# Side-chain requirements of a minibinder against GrpE

The site on the Lactobacillales protein GrpE posed a problem of mixed chemistry. Its largely helical surface interspersed aliphatic side chains with charged and amide groups, so a binder had to cover nonpolar surface without stranding polar groups away from water.

Target sequence: MAKEKKEEVKEEEVSEATSTEGSTDVESTNNDDLTTETQATTALDDIKKVEAERDELSDKYIRAQAEIVNMRRRNEKEQASLIKYDGQKLAKAILPALDNLERALAVESASEQLLKGVKMVQTDLLKALKENHVAEIEAEGQAFDPNMHQAVQTVPADDDHPADTVVQVLQKGYILKDRVLRPAMVIVAQ

Starting minibinder, 94 residues: GDEEDERILALFEAMMEVFGFDNDDEAIALLESFIADFANAADALEEFRRRRRRRGDGDDEESEKLARLAENFKELVDFLEDFIERYEEIRRRQ

The predicted pose of the binder on its target:
């Protein structure tokens, strides 16, 4: 069962290169026996090459399938993350405004009408953030948590503020579900 | 009028006292940062609302709340711009 691979015809290929008489005479009777052995050897080499190529392609196929599975898993994780954190860009963009609303409300000698309007905007913004799963990080009076808080200053501990507790919040932090958008900047007792 | 001028000056002085500013330029710079941040918030709210509407996400109630909130930020911007302009006019007259 001859395997057709390239083919010696190359023999004929060499003959084709000689396009020249194709050296038909080189295929005489004695050459028939030699040609037969050469064709059989070539056929066995061809089978070996095909089998090697099959094995190589099978390995590549298996590796490609594994890569596809891994890509699907990564894509599913990324898609879930994009959906889960849909409001992150909005929340990060408006945190400075929230800080400034709070600062504006500290000016209590402003007219009652103005403070009421500013407070209403702050309240509505906080409600929108909460409905989109953004919450303020608890800090004052809590144990210091380096995942949620950033200590920018320390003070000596005392009876009211044990070591490693948050004494004061200098800038509020916010968290979207389980992802910290901005840590609370705090003063810690030590 | 003189009465409104006094209200504007008193509010500006109260702001400077609360934030610990010694000069008008620092206080005006803070108010201008409020304007920038409130304008950016309005833009972000509108962009978020439009993006959700294009995807078919979010309901009409949420969309209207976001639109109203963005408009309220624009009103705060308008108020602050007018407040700065009036204060600077008073300062030029003195």
């Amino acid at each position: 069962m001859a395997k057709e691979k390239k083919e010696e015809v190359k023999e004929e290929e060499v003959s084709e290169a000689t396009s020249t008489e194709g050296s038909t005479d080189v295929e005489s009777t004695n050459n028939d026996d030699l040609t037969t052995e050469t064709q059989a050897t070539t056929a066995l080499d061809d089978i070996k090459k095909v089998e090697a190529e099959r094995d190589e392609l099978s390995d590549k196929y298996i590796r490609a399938q594994a890569e596809i599975v891994n890509m699907r898993r990564r894509n599913e994780k990324e898609q879930a993350s994009l959906i889960k954190y849909d409001g992150q860009k909005l929340a990060k963009a408006i945190l400075p405004a929230l800080d400034n609303l709070e600062r504006a409300l500290a000016v209590e000698s402003a007219s009652e009408q103005l403070l009421k309007g500013v407070k209403m905007v702050q309240t509505d913004l906080l409600k929108a953030l909460k409905e989109n799963h953004v919450a303020e990080i608890e800090a004052e009076g809590q144990a210091f948590d380096p995942n949620m808080h950033q200590a920018v200053q320390t003070v000596p501990a005392d009876d009211d503020h044990p070591a490693d507790t948050v004494v004061q919040v200098l800038q509020k932090g916010y968290i979207l579900k389980d992802r910290v958008l901005r840590p609370a900047m705090v003063i810690v007792a030590q | 009028g003189d009465e409104e001028d006094e209200r504007i000056l008193a509010l500006f002085e109260a702001m400077m006292e609360v934030f610990g500013f010694d000069n008008d330029d620092e206080a005006i710079a803070l108010l201008e940062s409020f304007i920038a941040d409130f304008a950016n918030a309005a833009d972000a709210l509108e962009e978020f609302r439009r993006r959700r509407r294009r995807r078919g996400d979010g309901d009409d109630e949420e969309s209207e709340k976001l639109a109203r909130l963005a408009e309220n930020f624009k009103e705060l911007v308008d108020f602050l711009e007018d407040f700065i302009e009036r204060y600077e006019e008073i300062r030029r007259r003195q």

All structures and binding outcomes described here were computed, not measured. At each step, a script mutated the best design so far, termed the parent sequence, and the variant was compared with it.

## 1. Leu69Phe

With Leu69Phe in place, the binder was predicted to underperform the parent sequence by a wide margin. Leu69, in binder helix 3, lay against target Asp124 and Leu125. Phenylalanine kept these contacts and reached target Ala128, but binder Phe73 lost contact with target Leu101. The larger ring may have disturbed neighbouring packing, and leucine was retained.

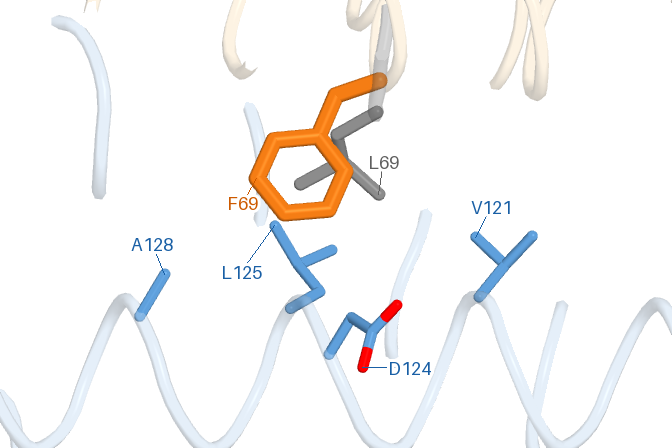
Leu69Phe, with the old side chain in gray, the new one in orange, and target Val121, Asp124, Leu125 and Ala128 in blue. The close-ups each come from a single predicted structure, whose polar contacts are dashed; only those that persist from model to model count as bonds in the text.

## 2. Phe48Tyr and Glu62Asn

When Phe48Tyr and Glu62Asn were introduced, the modelled complex was much weaker. Phe48, in binder helix 2, covered target Asp86, Gly87 and Leu90. Tyrosine added a hydrogen bond to Asp86 but lost Gly87, while binder position 62 in helix 3 only grazed target Asn132 with either residue. Desolvating the hydroxyl may have cost more than the bond returned, although the mutations were not separated. Neither was kept.

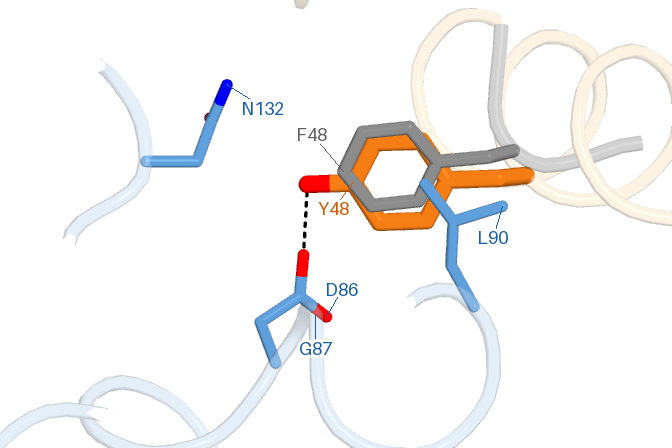
Phe48Tyr with target Asp86, Gly87, Leu90 and Asn132.

## 3. Asp25Glu

The Asp25Glu variant was predicted to bind about as strongly as the parent sequence. Neither acid at this position in binder helix 2 made a lasting target contact, so an extra methylene presumably had little to influence. Aspartate remained.

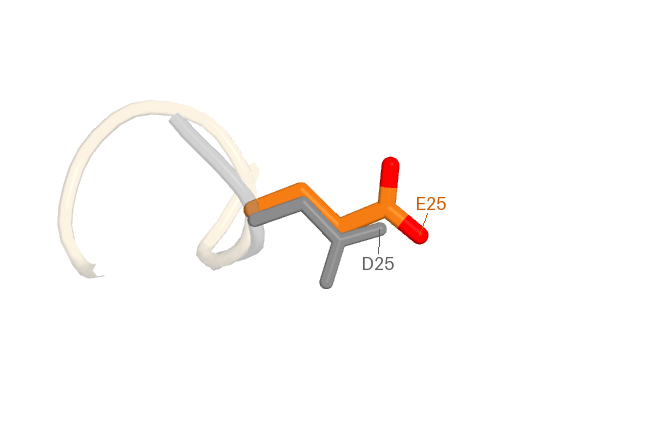
Asp25Glu, with no target residue near enough to be drawn.

## 4. Phe48Gln

Phe48Gln sharply lowered the binder's computed affinity. The variant could not be placed reliably on the target, leaving its contacts unknown. A flexible, polar amide was probably a poor substitute for the nonpolar ring over target Gly87 and Leu90, and the mutation was discarded.

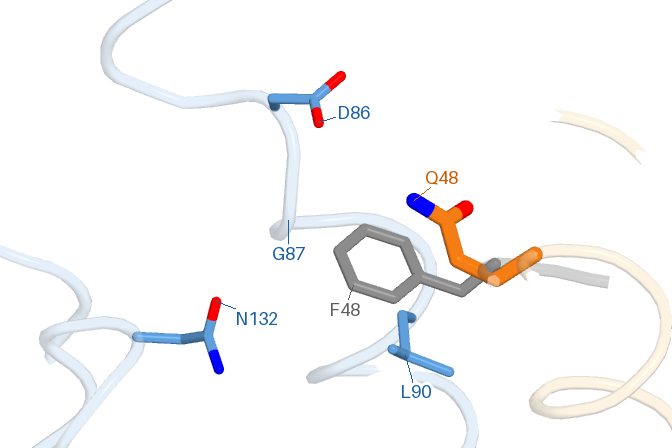
Phe48Gln, shown with target Asp86, Gly87, Leu90 and Asn132.

## 5. Phe34His

With Phe34His in place, the binder fell far below the parent sequence in predicted binding. Phe34, in binder helix 2, had rested against target Asn100 and Ala104. The variant gave no dependable binding geometry, so contacts could not explain the loss, although imidazole may have been too polar for this position. The parent sequence was unchanged.

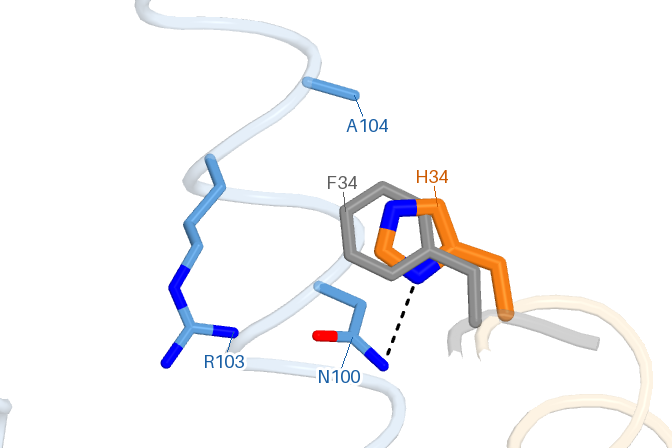
Phe34His with target Asn100, Arg103 and Ala104.

## 6. Phe48His and Lys65Glu

When Phe48His and Lys65Glu were introduced, the predicted complex was greatly weakened. Histidine retained target Leu90 and hydrogen-bonded to target Asn132, but gave up Asp86 and Gly87. In binder helix 3, Glu65 turned a like-charge pairing with target Lys127 into a salt bridge, yet approached the negative target Glu131.

The charge reversal thus appeared to trade one repulsion for another. Its effect was not isolated, but the result agreed with a preference for a nonpolar ring at binder position 48. Both mutations were dropped.

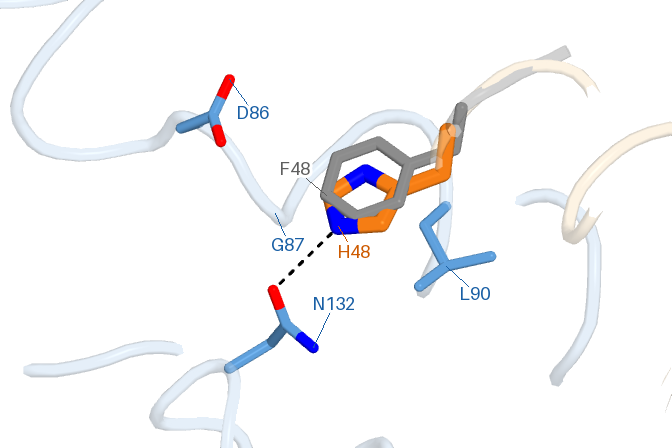
Phe48His with target Asp86, Gly87, Leu90 and Asn132.

## 7. Leu30Asp

The Leu30Asp variant seemed, in the model, to bind about as well as the parent sequence. Leu30, in binder helix 2, only brushed target Arg103. Aspartate formed a salt bridge with that arginine, which also came against binder Phe34. Ion pairs compete with hydration, which may explain the lack of net benefit. The mutation was not carried forward.

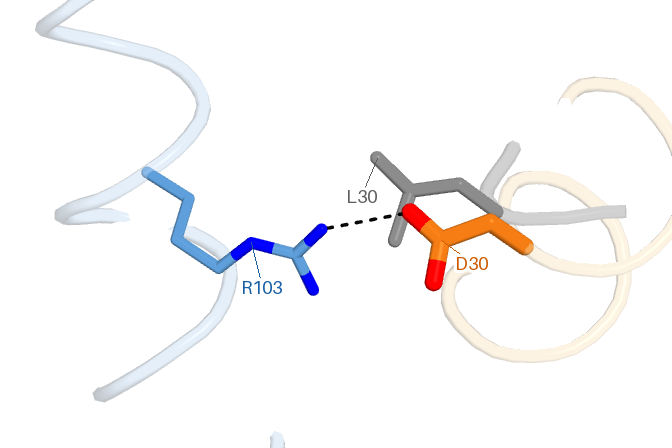
Leu30Asp with target Arg103.

## 8. Phe19Asn

Phe19Asn reduced the binder's predicted affinity. Phe19, in binder helix 1, lay across target Arg103 and Val107, whereas asparagine hydrogen-bonded to the arginine and no longer reached the valine. The polar bond apparently did not compensate for the lost nonpolar coverage, and phenylalanine stayed.

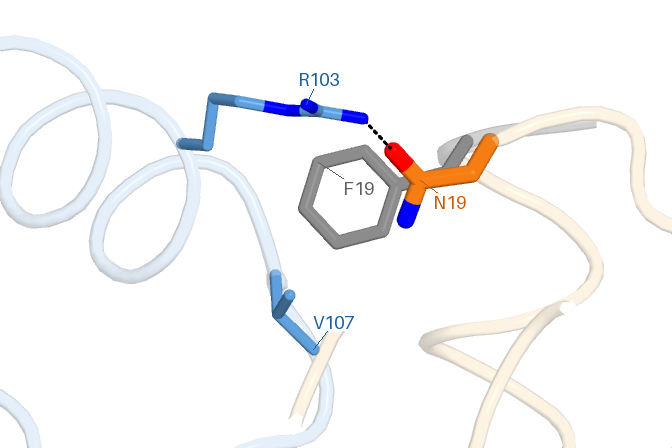
Phe19Asn with target Arg103 and Val107.

## 9. Ala41Ser and Arg52Ala

With Ala41Ser and Arg52Ala in helix 2, the binder was predicted to underperform the parent sequence. Binder Ala41 had fitted against target Ile94, but serine only skimmed target Ala93, Ile94 and Ala97. Truncating binder Arg52 removed its salt bridge to target Asp86, and packing was both gained and lost elsewhere. Either a hydroxyl in nonpolar surroundings or the missing ion pair could have been responsible. Neither mutation was retained.

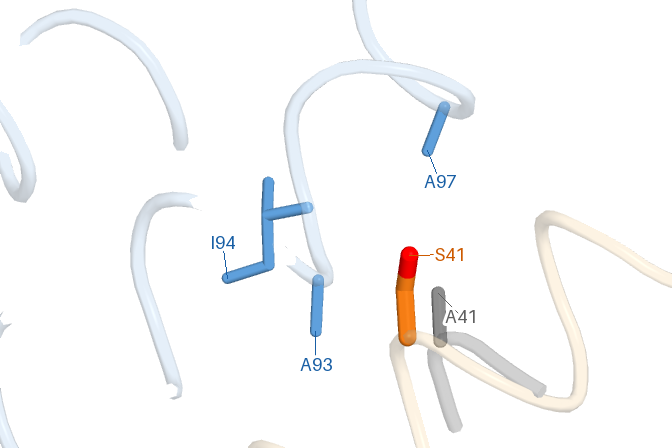
Ala41Ser with target Ala93, Ile94 and Ala97.

## 10. Phe34Met

When Phe34Met was introduced, the modelled complex was tighter, and the variant became the parent sequence. Methionine kept the contact with target Asn100 but not Ala104. Further along binder helix 2, Leu45 moved from target Leu90 to Ile94, while binder Ala41 and Phe48 lost target Ile94 and Asp86, respectively.

These contacts did not readily explain the gain. A flexible side chain that remained nonpolar, unlike histidine, may have let the helix settle more comfortably.

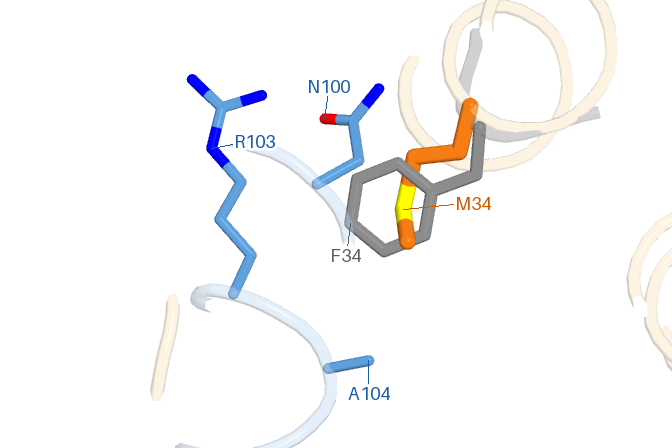
Phe34Met with target Asn100, Arg103 and Ala104.

## 11. Ala14Val and Arg55Tyr

The variant bearing Ala14Val and Arg55Tyr was predicted to bind far less strongly than the new parent sequence. In binder helix 1, valine turned glancing contacts with target Val107 and Ser109 into close ones. In helix 2, tyrosine forfeited the salt bridge to target Asp86 and found no stable partner. Loss of that ion pair was a plausible cause, though crowding by valine could not be excluded. Both were discarded.

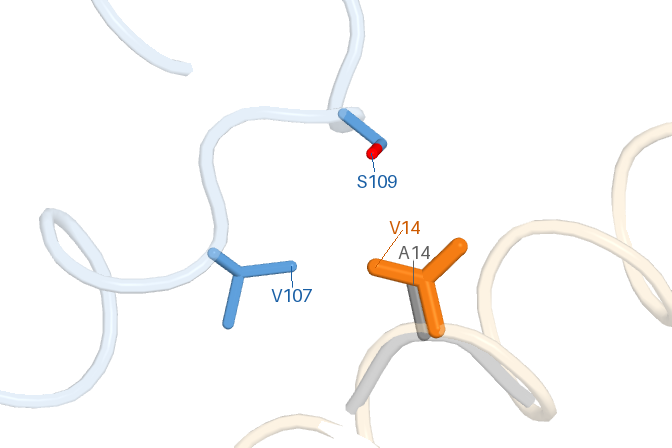
Ala14Val with target Val107 and Ser109.

## 12. Ala44Ser and Leu76Gly

Together, Ala44Ser and Leu76Gly greatly reduced computed affinity. In binder helix 2, serine gave up alanine's contact with target Ile94 and only grazed target Leu90 and Ala93. In helix 3, glycine lost leucine's contact with target Val121. The binder shifted, and its Leu45 also left Ile94. Lost hydrophobic packing and glycine's tendency to destabilize helices may both have contributed. The pair was not kept.

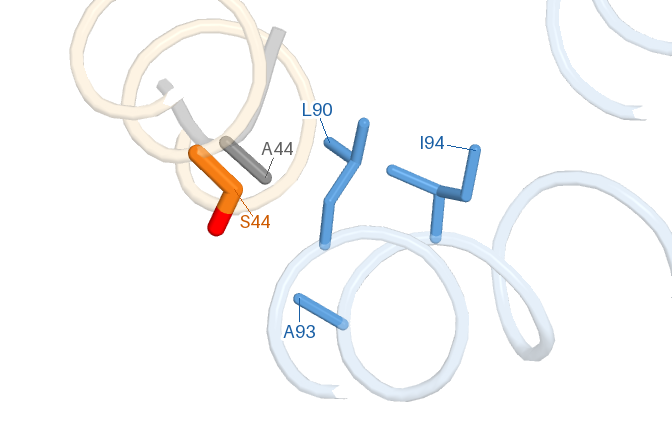
Ala44Ser with target Leu90, Ala93 and Ile94.

## 13. Leu11Phe and Leu69Asn

With Leu11Phe and Leu69Asn in place, predicted binding fell far short of the parent sequence. Position 11 in binder helix 1 exchanged target Ala110 for Val107, Ser109 and Leu114. Binder Asn69 still met target Asp124 and Leu125, but binder Arg52 lost a hydrogen bond to target Asn132.

An amide against Leu125 may have been costly to desolvate. Together with step 1, this suggested that position 69 suited a medium-sized aliphatic residue, although Phe11 could also have contributed. Both leucines remained.

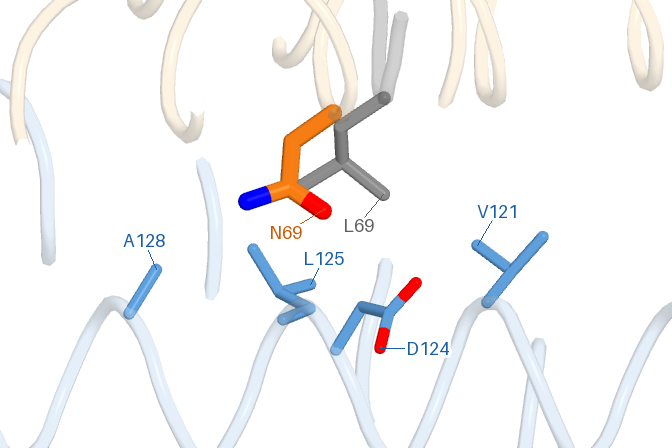
Leu69Asn with target Val121, Asp124, Leu125 and Ala128.

## 14. Val18Asp and Phe73Leu

When Val18Asp and Phe73Leu were introduced, the predicted strength of the complex was essentially unchanged. In binder helix 1, aspartate traded contacts with target Ala106 and Val107 for a hydrogen bond to the backbone of target Glu108. In helix 3, leucine kept target Val121 and Leu125 but no longer reached Ala97 or Leu101.

Binder helix 2 regained the contacts of Ala41, Leu45 and Phe48 lost in step 10, while binder Phe19 lost target Val107. The mutations may have been individually neutral or may have offset each other. The parent sequence stood.

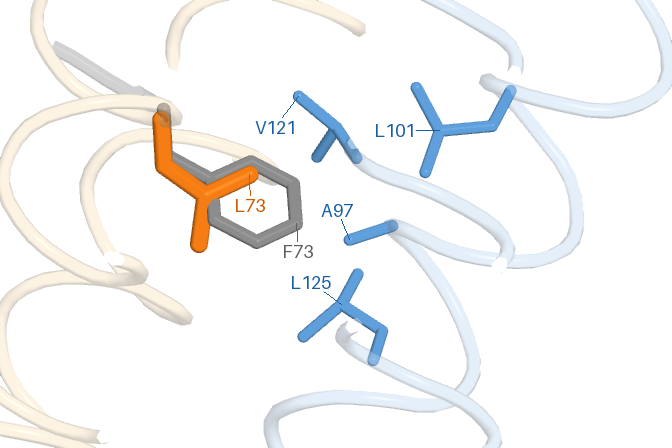
Phe73Leu with target Ala97, Leu101, Val121 and Leu125.

## 15. Glu46Leu and Phe73Leu

The variant combining Glu46Leu and Phe73Leu was predicted to bind more strongly than the parent sequence, which it replaced. Binder Leu73 again met target Val121 and Leu125, while position 46 in helix 2 had no persistent target contact before or after. Binder Ala41 and Leu45 recovered target Ile94 and Leu90, respectively, and binder Glu47 formed a salt bridge with target Lys89.

A smaller residue at position 73 may have helped seat helix 2, and Leu46 may have acted through helix stability or charge. Neither mutation was tested alone.

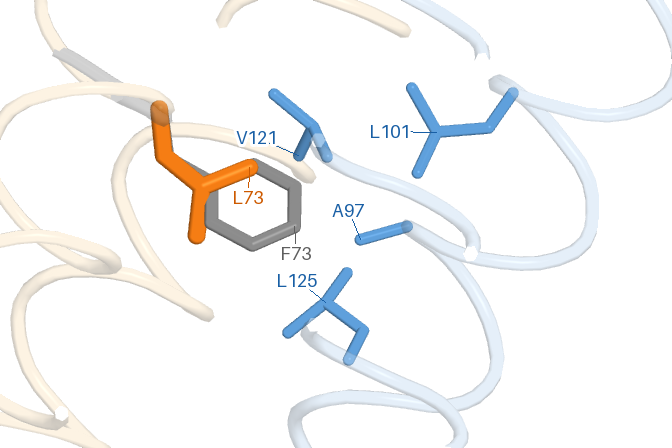
Phe73Leu, shown with target Ala97, Leu101, Val121 and Leu125.

## 16. Phe38Tyr and Glu47Leu

Phe38Tyr and Glu47Leu, both in binder helix 2, lowered the expected affinity. Tyrosine preserved the ring's contacts with target Ala97, Asn100 and Leu101 and added a hydrogen bond to the Leu101 backbone. Leucine abolished the salt bridge to target Lys89. The lost ion pair, the cost of burying a hydroxyl, or both may have outweighed the new bond. Neither mutation was adopted.

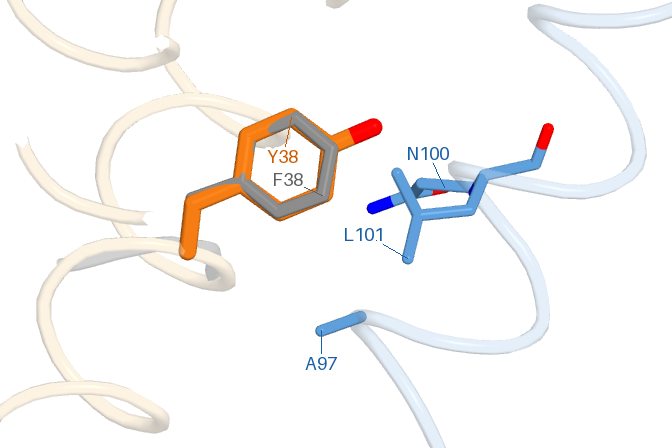
Phe38Tyr with target Ala97, Asn100 and Leu101.

## Final design and preferences of the site

The best design carried Phe34Met, Glu46Leu and Phe73Leu. It was predicted to bind far better than the starting sequence, with a confidently modelled interface.

Final sequence: GDEEDERILALFEAMMEVFGFDNDDEAIALLESMIADFANAADALLEFRRRRRRRGDGDDEESEKLARLAENLKELVDFLEDFIERYEEIRRRQ

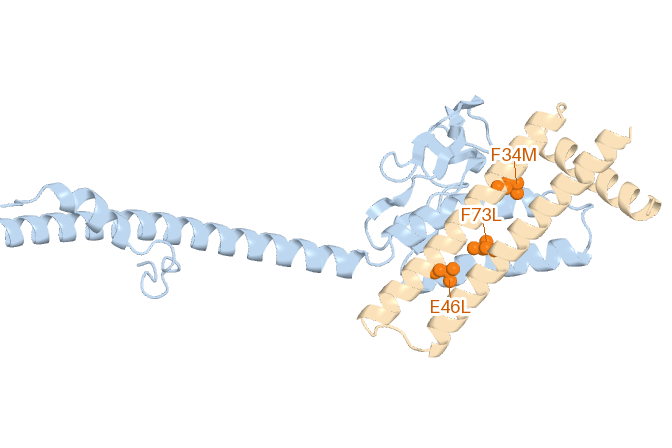
The final complex, with the target in pale blue, the binder in pale orange, and side chains that differ from the start as orange spheres.

The predictions favored a nonpolar ridge along binder helix 2: flexible Met34 at target Asn100, Phe38 over target Ala97 and Leu101, small Ala41 and aliphatic Leu45 at target Ile94, and Phe48 on target Leu90. In helix 3, they favored leucines at binder positions 69, 73 and 76 against the patch formed by target Val121 and Leu125. In helix 1, they favored keeping the Phe19 ring over target Arg103 and Val107.

Complementary charges bordered this surface, with binder Arg52 and Arg55 facing target Asp86 and binder Glu47 facing target Lys89. Variants that removed these side chains had weaker predicted binding, although each carried a second mutation.

The predictions disfavored more polar replacements at binder positions 19, 34 and 48, added bulk at 69 and, less certainly, serine at 41 or 44 and glycine at 76. Overall, they favored preserving well-fitted nonpolar contact over trading it for additional hydrogen bonds.